Mutating an antibody Fv against an archaeal CARDB domain protein

The starting design is an antibody Fv that sits across a patch of beta strands and the loops beside them, making contact mostly through VH. Its target is an intracellular proteinase inhibitor related protein from Natronoarchaeaceae that contains a CARDB domain, and the sequence may represent just one domain.

Target: MSLEPALSATIDRDVTFRLTVTNAGSTPVELTFRDGRRADIVVYGATTDEECWRWSDGKLFTQAIERVTLAPGDQFEREYVWSDPPSGEYVAVAALTADEDVTARVAVTI

Starting Fv: VH: EVQLLESGGGLVQPGGSLRLSCAASGFLSKAYAISWVRQAPGKGLEWVSAILDVFDSTYYADSVKGRFTISRDNSKNTLYLQMNSLRAEDTAVYYCARTGSVLNLGLALWGRGTLVTVSS VL: QSVLTQPPSVSAAPGQKVTISCSGSSSNIGRYDVSWYQQLPGTAPKLLIYDNNKRPSGIPDRFSGSKSGTSATLGITGLQTGDEADYYCGTSGNSSDYVVFGGGTKLTVL

Modelled complex:
């Protein structure tokens, strides 16, 4: 069993982050999500280490547990949009909100 | 400057339990990953467990899964390692260590270590 | 038994250069960044190199790192007797295999 996360960013006026989690193994993997976020993303200033933006801020989510099965080769995918961010150097960190501990990072220059 | 200080080590019999603490002096951002790394006498470094506090994500080496629990008390800037069902092979100096920054994922800050001895 | 393979020992004379290798696989070094740590006798480990080839503040430029494929190398030039220590490679990644250490290399300065 092997979960392979990746996080990328597309920069325009807004920044679109794309998280993918691939089951690179040969057997199905069951993901157990702890809440309705399923995944979240936080952006930090690269030189300050301070939180600049969190996608889940100001949003409401269920607390329901959900299980999703990934067959071999399948992906879990989410996109997040950071609207009109200030210029600067940043690091984004995304993770599943699941029992499976899966985290990805990307550096972004705006 | 943040400093890390481990405590709670000691002598314990096999099957026993022990809780280690890692106190941080000064501010400790949730941006960092914090690990427990152990070193048996005369042996190399072995990663044990880590926490990435921003998402409450925890990780464990296979050798300790189900027996050890990492946790953090943010109000006290303290990291814990609860060790249950201890075995002789768990005897080691236990270090806590933290990543350097959001860009430096190497373990840049280390405590001085605390000795755990599991012996009959 | 360590997933990352290092020679058990290396030696060289003061003033000379030494290299320490770290061999892994596509699942670790081939995918994740490498860090190097120095452990002087009786002390905690100290970070020498992160992100394959970057030095933290305070590490002299006679320490260098590189990575190629599934292998990494620590280089030390101008050897000093104070460099006698154990040296460890380790990976840092974006997932649950966060840190894996090599078995360590004892450097002797003769």
């Amino acid at each position: 069993m092997s979960l392979e996360p990746a996080l990328s960013a597309t920069i325009d006026r807004d920044v679109t982050f794309r998280l993918t989690v691939t089951n690179a193994g040969s057997t199905p993997v069951e993901l157990t999500f702890r809440d309705g976020r399923r995944a979240d993303i936080v952006v930090y200033g690269a030189t300050t280490d301070e939180e600049c933006w969190r996608w889940s801020d100001g949003k409401l989510f269920t607390q329901a547990i959900e299980r999703v099965t990934l067959a071999p080769g399948d992906q879990f995918e989410r996109e997040y949009v950071w609207s009109d961010p200030p210029s600067g150097e940043y690091v984004a960190v995304a993770a599943l909100t699941a029992d499976e501990d899966v985290t990805a990072r990307v550096a972004v220059t705006i | 400057e943040v400093q890390l200080l481990e405590s709670g080590g000691g002598l314990v019999q096999p099957g026993g339990s022990l809780r280690l603490s890692c106190a941080a002096s000064g501010f400790l951002s949730k941006a960092y990953a914090i690990s427990w790394v152990r070193q048996a006498p005369g042996k190399g470094l072995e990663w044990v467990s880590a926490i990435l506090d921003v998402f409450d994500s925890t990780y464990y080496a296979d050798s300790v899964k189900g027996r050890f629990t990492i946790s953090r008390d943010n109000s006290k800037n303290t990291l814990y390692l609860q060790m249950n069902s201890l075995r002789a092979e768990d005897t080691a100096v236990y270090y806590c260590a933290r990543t350097g920054s959001v860009l430096n994922l190497g373990l840049a800050l280390w405590g001085r270590g605390t000795l755990v001895t599991v012996s009959s | 038994q360590s997933v990352l393979t290092q020679p058990p020992s290396v030696s060289a004379a003061p003033g000379q250069k030494v290299t320490i290798s770290c061999s892994g696989s596509s699942s670790n070094i081939g995918r994740y960044d490498v860090s190097w740590y120095q452990q002087l006798p009786g002390t905690a480990p100290k970070l020498l190199i992160y992100d394959n080839n970057k030095r933290p503040s305070g590490i002299p430029d006679r320490f260098s790192g590189s990575k190629s494929g599934t292998s990494a190398t620590l280089g030390i030039t101008g050897l000093q007797t104070g460099d006698e220590a154990d040296y460890y490679c380790g990976t840092s990644g974006n997932s649950s295999d966060y840190v894996v250490f090599g078995g360590g290399t004892k450097l002797t300065v003769l």

Numbering is sequential along each chain, and residues without a VH or VL label belong to the target. In CDR-H2, VH Phe55 lies on the largely hydrophobic strand surface around Val42 and Val93. CDR-H1 and CDR-H3 meet at Tyr44 and the loop residue Asp49, while VL Arg31 forms a salt bridge with Glu4.

All structures and effects here come from computational prediction, and none has been confirmed by experiment. Each step is compared with the parent, the best design up to that point.

The first step is VH Ser57Pro/Leu105Met. The serine, in CDR-H2, grazes Asp101, and the leucine, in CDR-H3, rests against Arg105. Predicted affinity falls sharply. The variant has no reliable pose, so contacts cannot tell us why, though proline may strain the CDR-H2 backbone.

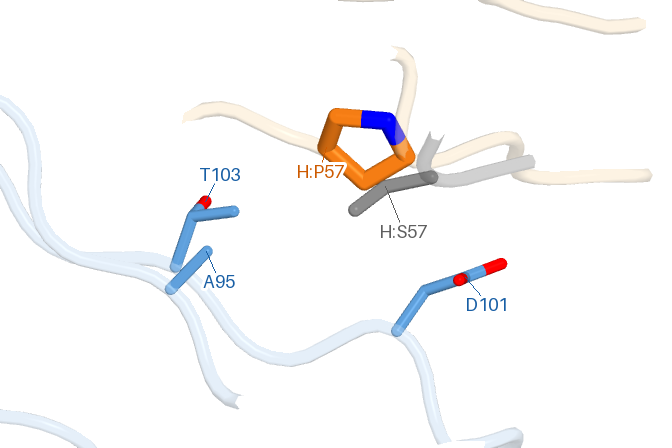
VH Ser57Pro near Ala95, Asp101 and Thr103, with the old side chain gray, the new one orange and target residues blue. Only one of the repeated predictions is pictured each time, with dashes for its possible hydrogen bonds; only those that persist from model to model count as bonds in the text.

Next, VH Phe55Leu is combined with VL Ser95Asp. The phenylalanine covers Asp40 to Val42 and Val93 to Ala95, whereas the CDR-L3 serine only brushes Thr103. The pair is predicted to weaken binding. The Fv shifts, the leucine keeps just Asp40 and Ala95, and VL Arg31 trades its salt bridge for a hydrogen bond to the Leu3 backbone. The aspartate reaches Met1, Leu3 and the Asp101 backbone, which apparently does not make up for the uncovered hydrophobic surface.

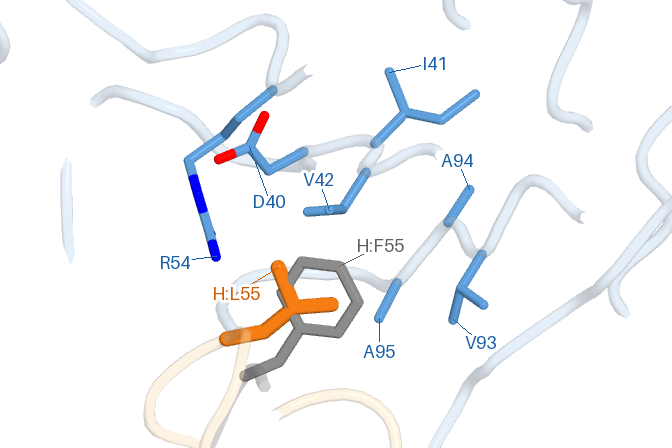
VH Phe55Leu with target residues including Asp40, Val42, Val93 and Ala95.

VH Val54Ile/Phe55Leu changes that same ring together with its neighbour, which touches Val42. Predicted affinity holds about level, and the parent stays. In a shifted pose that loses the Glu4 salt bridge, the isoleucine takes over Ile41, Val42 and Val93 to Ala95 and hydrogen bonds to Arg54 through its backbone. The leucine moves to Ala95 and Thr97. Covering this patch may matter more than which residue does it.

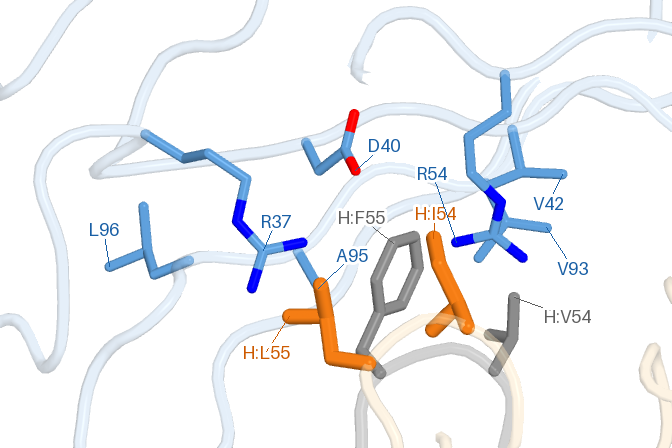
VH Val54Ile/Phe55Leu with Asp40, Val42, Arg54, Val93 and Ala95.

VH Ser57Gly/Ser101Tyr replaces two serines at the margins, one in CDR-H2 near Asp101 and one in CDR-H3 near Asp49. This is predicted to weaken binding greatly, and no pose is dependable. Glycine could loosen its loop or tyrosine could crowd the target, but the cause is unresolved.

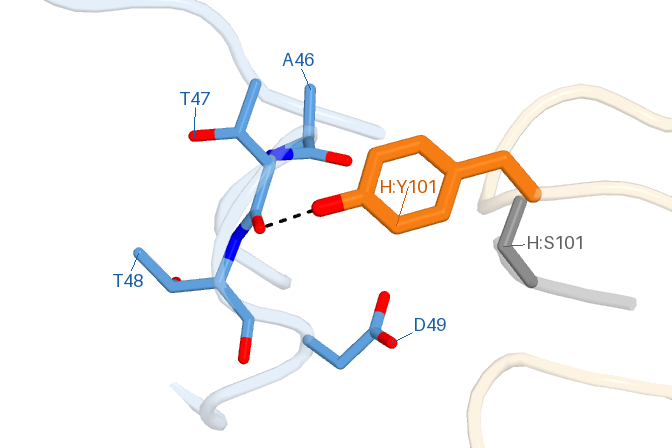
VH Ser101Tyr beside Ala46, Thr47, Thr48 and Asp49.

In VH Phe55Leu/Leu105Tyr, the ring on the hydrophobic patch and the leucine against Arg105 both change. The result is a steep fall in predicted affinity, with no trustworthy placement of the Fv. Since VH Phe55Leu fared less badly in other pairings, suspicion falls partly on the bulky tyrosine.

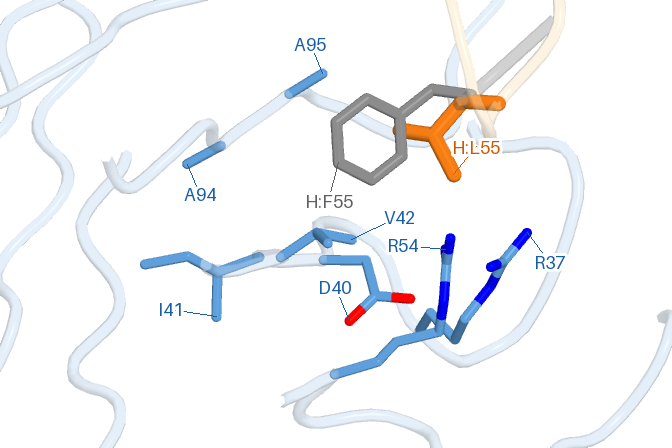
VH Phe55Leu, with the variant laid onto the earlier design's pose, near Asp40, Ile41, Val42, Ala94 and Ala95.

The following step is VH Lys30Pro/Ser57Ile. The CDR-H1 lysine skims Tyr44, and the serine skims Asp101. Predicted affinity rises, and this becomes the parent. The isoleucine now packs against Asp101, the proline remains peripheral, and VH Phe55 lets go of Ile41. A branched side chain may fill space the serine left open, or proline may steady CDR-H1; the two effects cannot be separated.

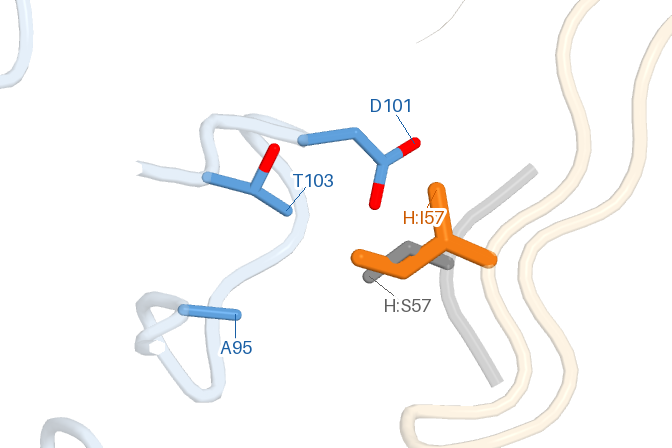
VH Ser57Ile with Ala95, Asp101 and Thr103.

VH Leu52His is then paired with VL Asp97Ser. In this parent the CDR-H2 leucine lies lightly against Thr103 and Arg105, while the CDR-L3 aspartate hydrogen bonds to Thr103 and forms a salt bridge with Arg105. Together they are predicted to weaken binding severely. The pose moves, the serine only grazes Asp101, and VH Ile57 loses its packing. New hydrogen bonds join the histidine to Thr103 and VL Ser95 to Asp101, but they are probably poor substitutes for the charge pair.

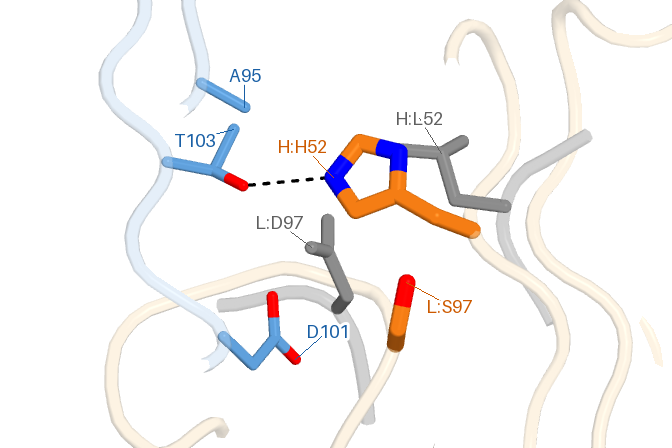
VH Leu52His and VL Asp97Ser near Ala95, Asp101 and Thr103, with the old binder laid onto the new pose.

VH Val102Ile alters a CDR-H3 residue that now contacts Val91 and makes a backbone hydrogen bond to Arg105. The mutation is predicted to strengthen binding and is carried forward. Isoleucine keeps both interactions and also reaches Tyr44 and Asp49. This change is isolated, and its extra carbon likely fills the space between those residues more snugly.

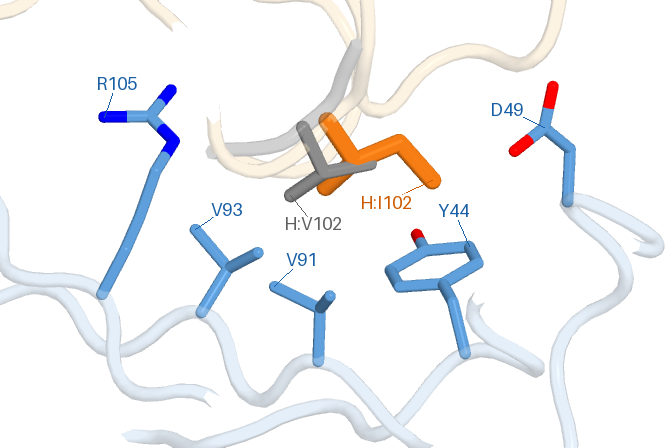
VH Val102Ile among Tyr44, Asp49, Val91, Val93 and Arg105.

With VH Tyr32Ile/Phe55Ala, two aromatic rings are replaced: the CDR-H1 tyrosine hydrogen bonded to Asp49 and the phenylalanine on the strands. Predicted affinity falls. The Fv repositions, leaving the isoleucine on Tyr44 and the alanine with only a backbone hydrogen bond to Arg37. VH Asp53 gains hydrogen bonds but approaches the like-charged Glu51, and VH Ala31, Ile57 and Ile102 each lose packing. Both rings plausibly help hold the pose.

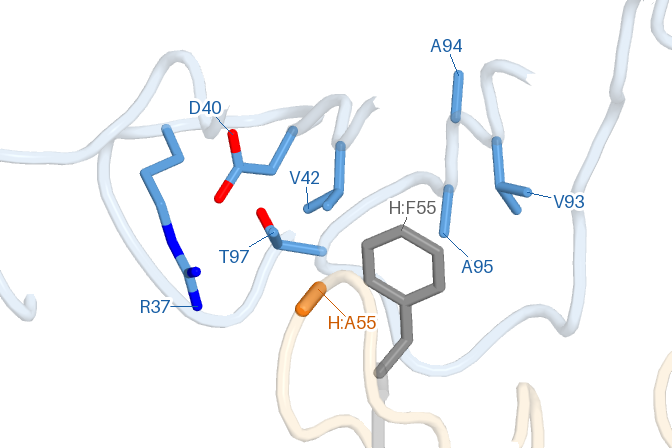
VH Phe55Ala with Arg37, Asp40, Val42, Val93 and Ala95.

Next comes VH Ala31Gly with VL Val99Thr. The CDR-H1 alanine leans on Tyr44, and the CDR-L3 valine has no persistent target contact. Here predicted affinity rises, giving a new parent. The glycine backbone hydrogen bonds to Tyr44, and VH Phe27 and Ser29 settle against Asp49. Removing a methyl group may let CDR-H1 lie closer, although the threonine, still out of contact, could contribute indirectly.

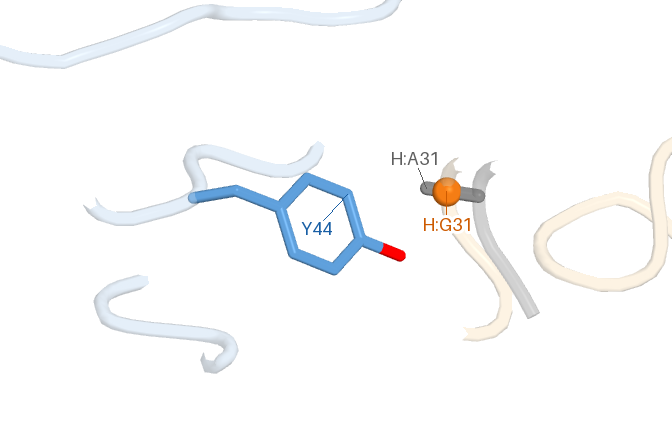
VH Ala31Gly beside Tyr44.

VH Ser29Asn/Ile102Thr changes the CDR-H1 serine that hydrogen bonds to the Asp49 backbone and the isoleucine spanning Tyr44, Asp49 and Val91. A large fall in predicted affinity follows. Asparagine preserves the hydrogen bond and adds Tyr44, but threonine packs only on Val91. VH Phe27 also leaves Asp49, and VH Leu103 leaves Arg105 and Val106. A smaller, polar residue probably suits the space beside Val91 poorly, though the asparagine may share the blame.

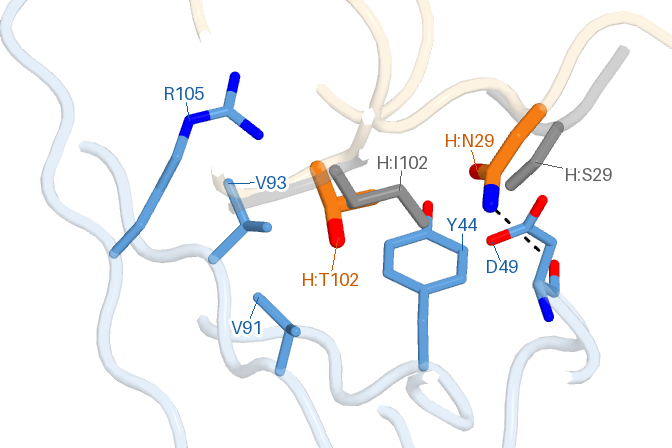
VH Ser29Asn/Ile102Thr with Tyr44, Asp49, Val91, Val93 and Arg105.

VH Thr58Arg/Ile102Tyr takes that same isoleucine along with a CDR-H2 threonine on the fringe of Asp101. The combination is predicted to weaken binding. Arginine stays marginal, while tyrosine keeps the isoleucine's contacts and hydrogen bonds to Asp49. However, VH Ser29 and Tyr32 lose their hydrogen bonds to that residue, suggesting that the larger ring competes with CDR-H1.

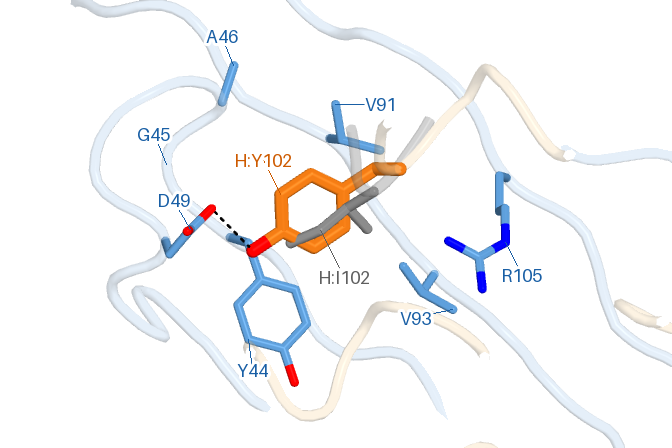
VH Ile102Tyr with Tyr44, Ala46, Asp49, Val91 and Arg105.

VL Tyr32Arg swaps a CDR-L1 residue that makes no lasting contact. Predicted affinity is essentially unchanged, so the parent is retained. The arginine finds no partner either, which likely explains the indifference.

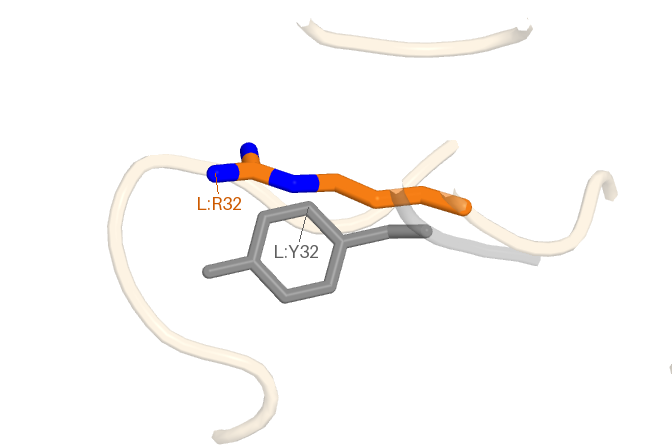
VL Tyr32Arg, with no target residue close enough to be drawn.

VL Ser96Arg, in CDR-L3, replaces a serine that brushes Thr103 and Arg105. It is predicted to leave binding much as it was and is not kept. The arginine makes no stable contact, so the serine's light touch seems dispensable.

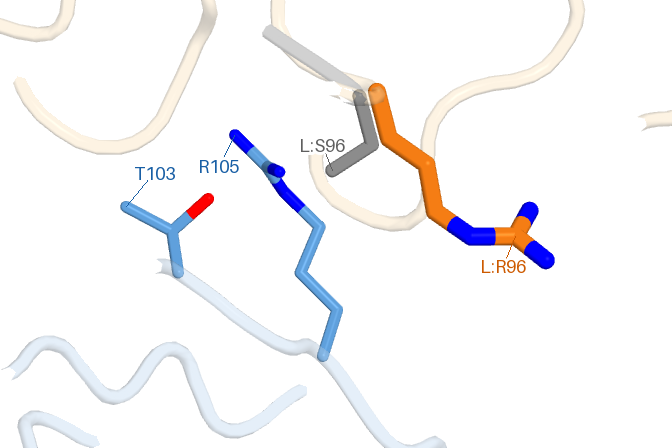
VL Ser96Arg near Thr103 and Arg105.

VH Val54Tyr/Ile57Tyr puts rings in place of the valine on Val42 and Tyr44 and the isoleucine on Asp101. Predicted affinity falls a long way. VH Tyr54 moves to Val93 and Arg54, and VH Tyr57 to Arg34 and Thr97. VH Gly31 loses its hydrogen bond, VH Phe55 loses Val93, and VL Asp97 comes near the like-charged Asp101. Together, the rings appear too bulky for the parent's fit.

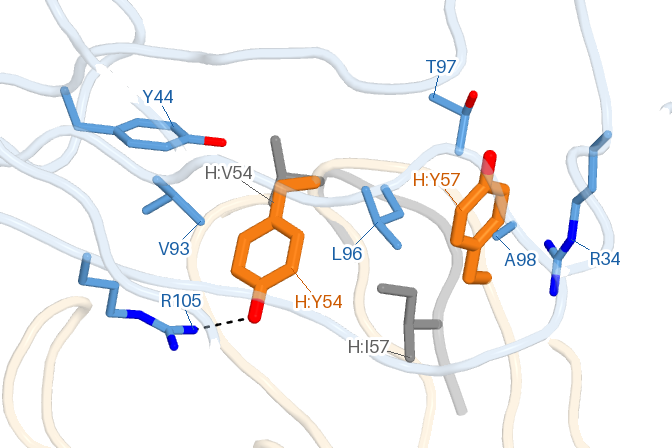
VH Val54Tyr/Ile57Tyr with Arg34, Tyr44, Val93, Thr97 and Arg105.

The best design overall carries VH Lys30Pro/Ala31Gly/Ser57Ile/Val102Ile and VL Val99Thr. It has a confidently modelled interface and is predicted to bind far more strongly than the start.

Final Fv: VH: EVQLLESGGGLVQPGGSLRLSCAASGFLSPGYAISWVRQAPGKGLEWVSAILDVFDITYYADSVKGRFTISRDNSKNTLYLQMNSLRAEDTAVYYCARTGSILNLGLALWGRGTLVTVSS VL: QSVLTQPPSVSAAPGQKVTISCSGSSSNIGRYDVSWYQQLPGTAPKLLIYDNNKRPSGIPDRFSGSKSGTSATLGITGLQTGDEADYYCGTSGNSSDYTVFGGGTKLTVL

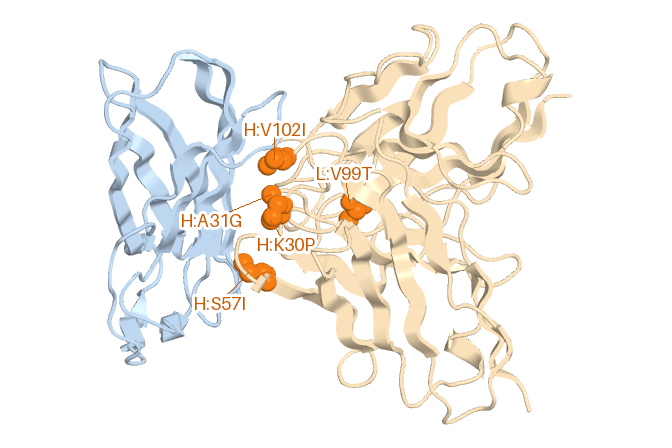
The final complex, with the target pale blue, the binder pale orange and side chains that differ from the start as orange spheres.

For this target, the predictions favor hydrophobic cover on the strands with polar anchors around it. That means phenylalanine at VH 55 over Val42, Val93 and Ala95, and medium aliphatic side chains at VH 54, 57, 102, 103 and 105. Isoleucine at VH 102, between Tyr44 and Val91, has the most direct support, since most other mutations came in pairs. The favored anchors are VH Ser29 and Tyr32 on Asp49, the VH Gly31 backbone on Tyr44, and an acidic VL 97 facing Thr103 and Arg105. The predictions argue against tyrosines at the aliphatic positions tested, a small polar residue at VH 102, proline or glycine at VH 57, and shrinking VH 55 unless a neighbour takes over its patch.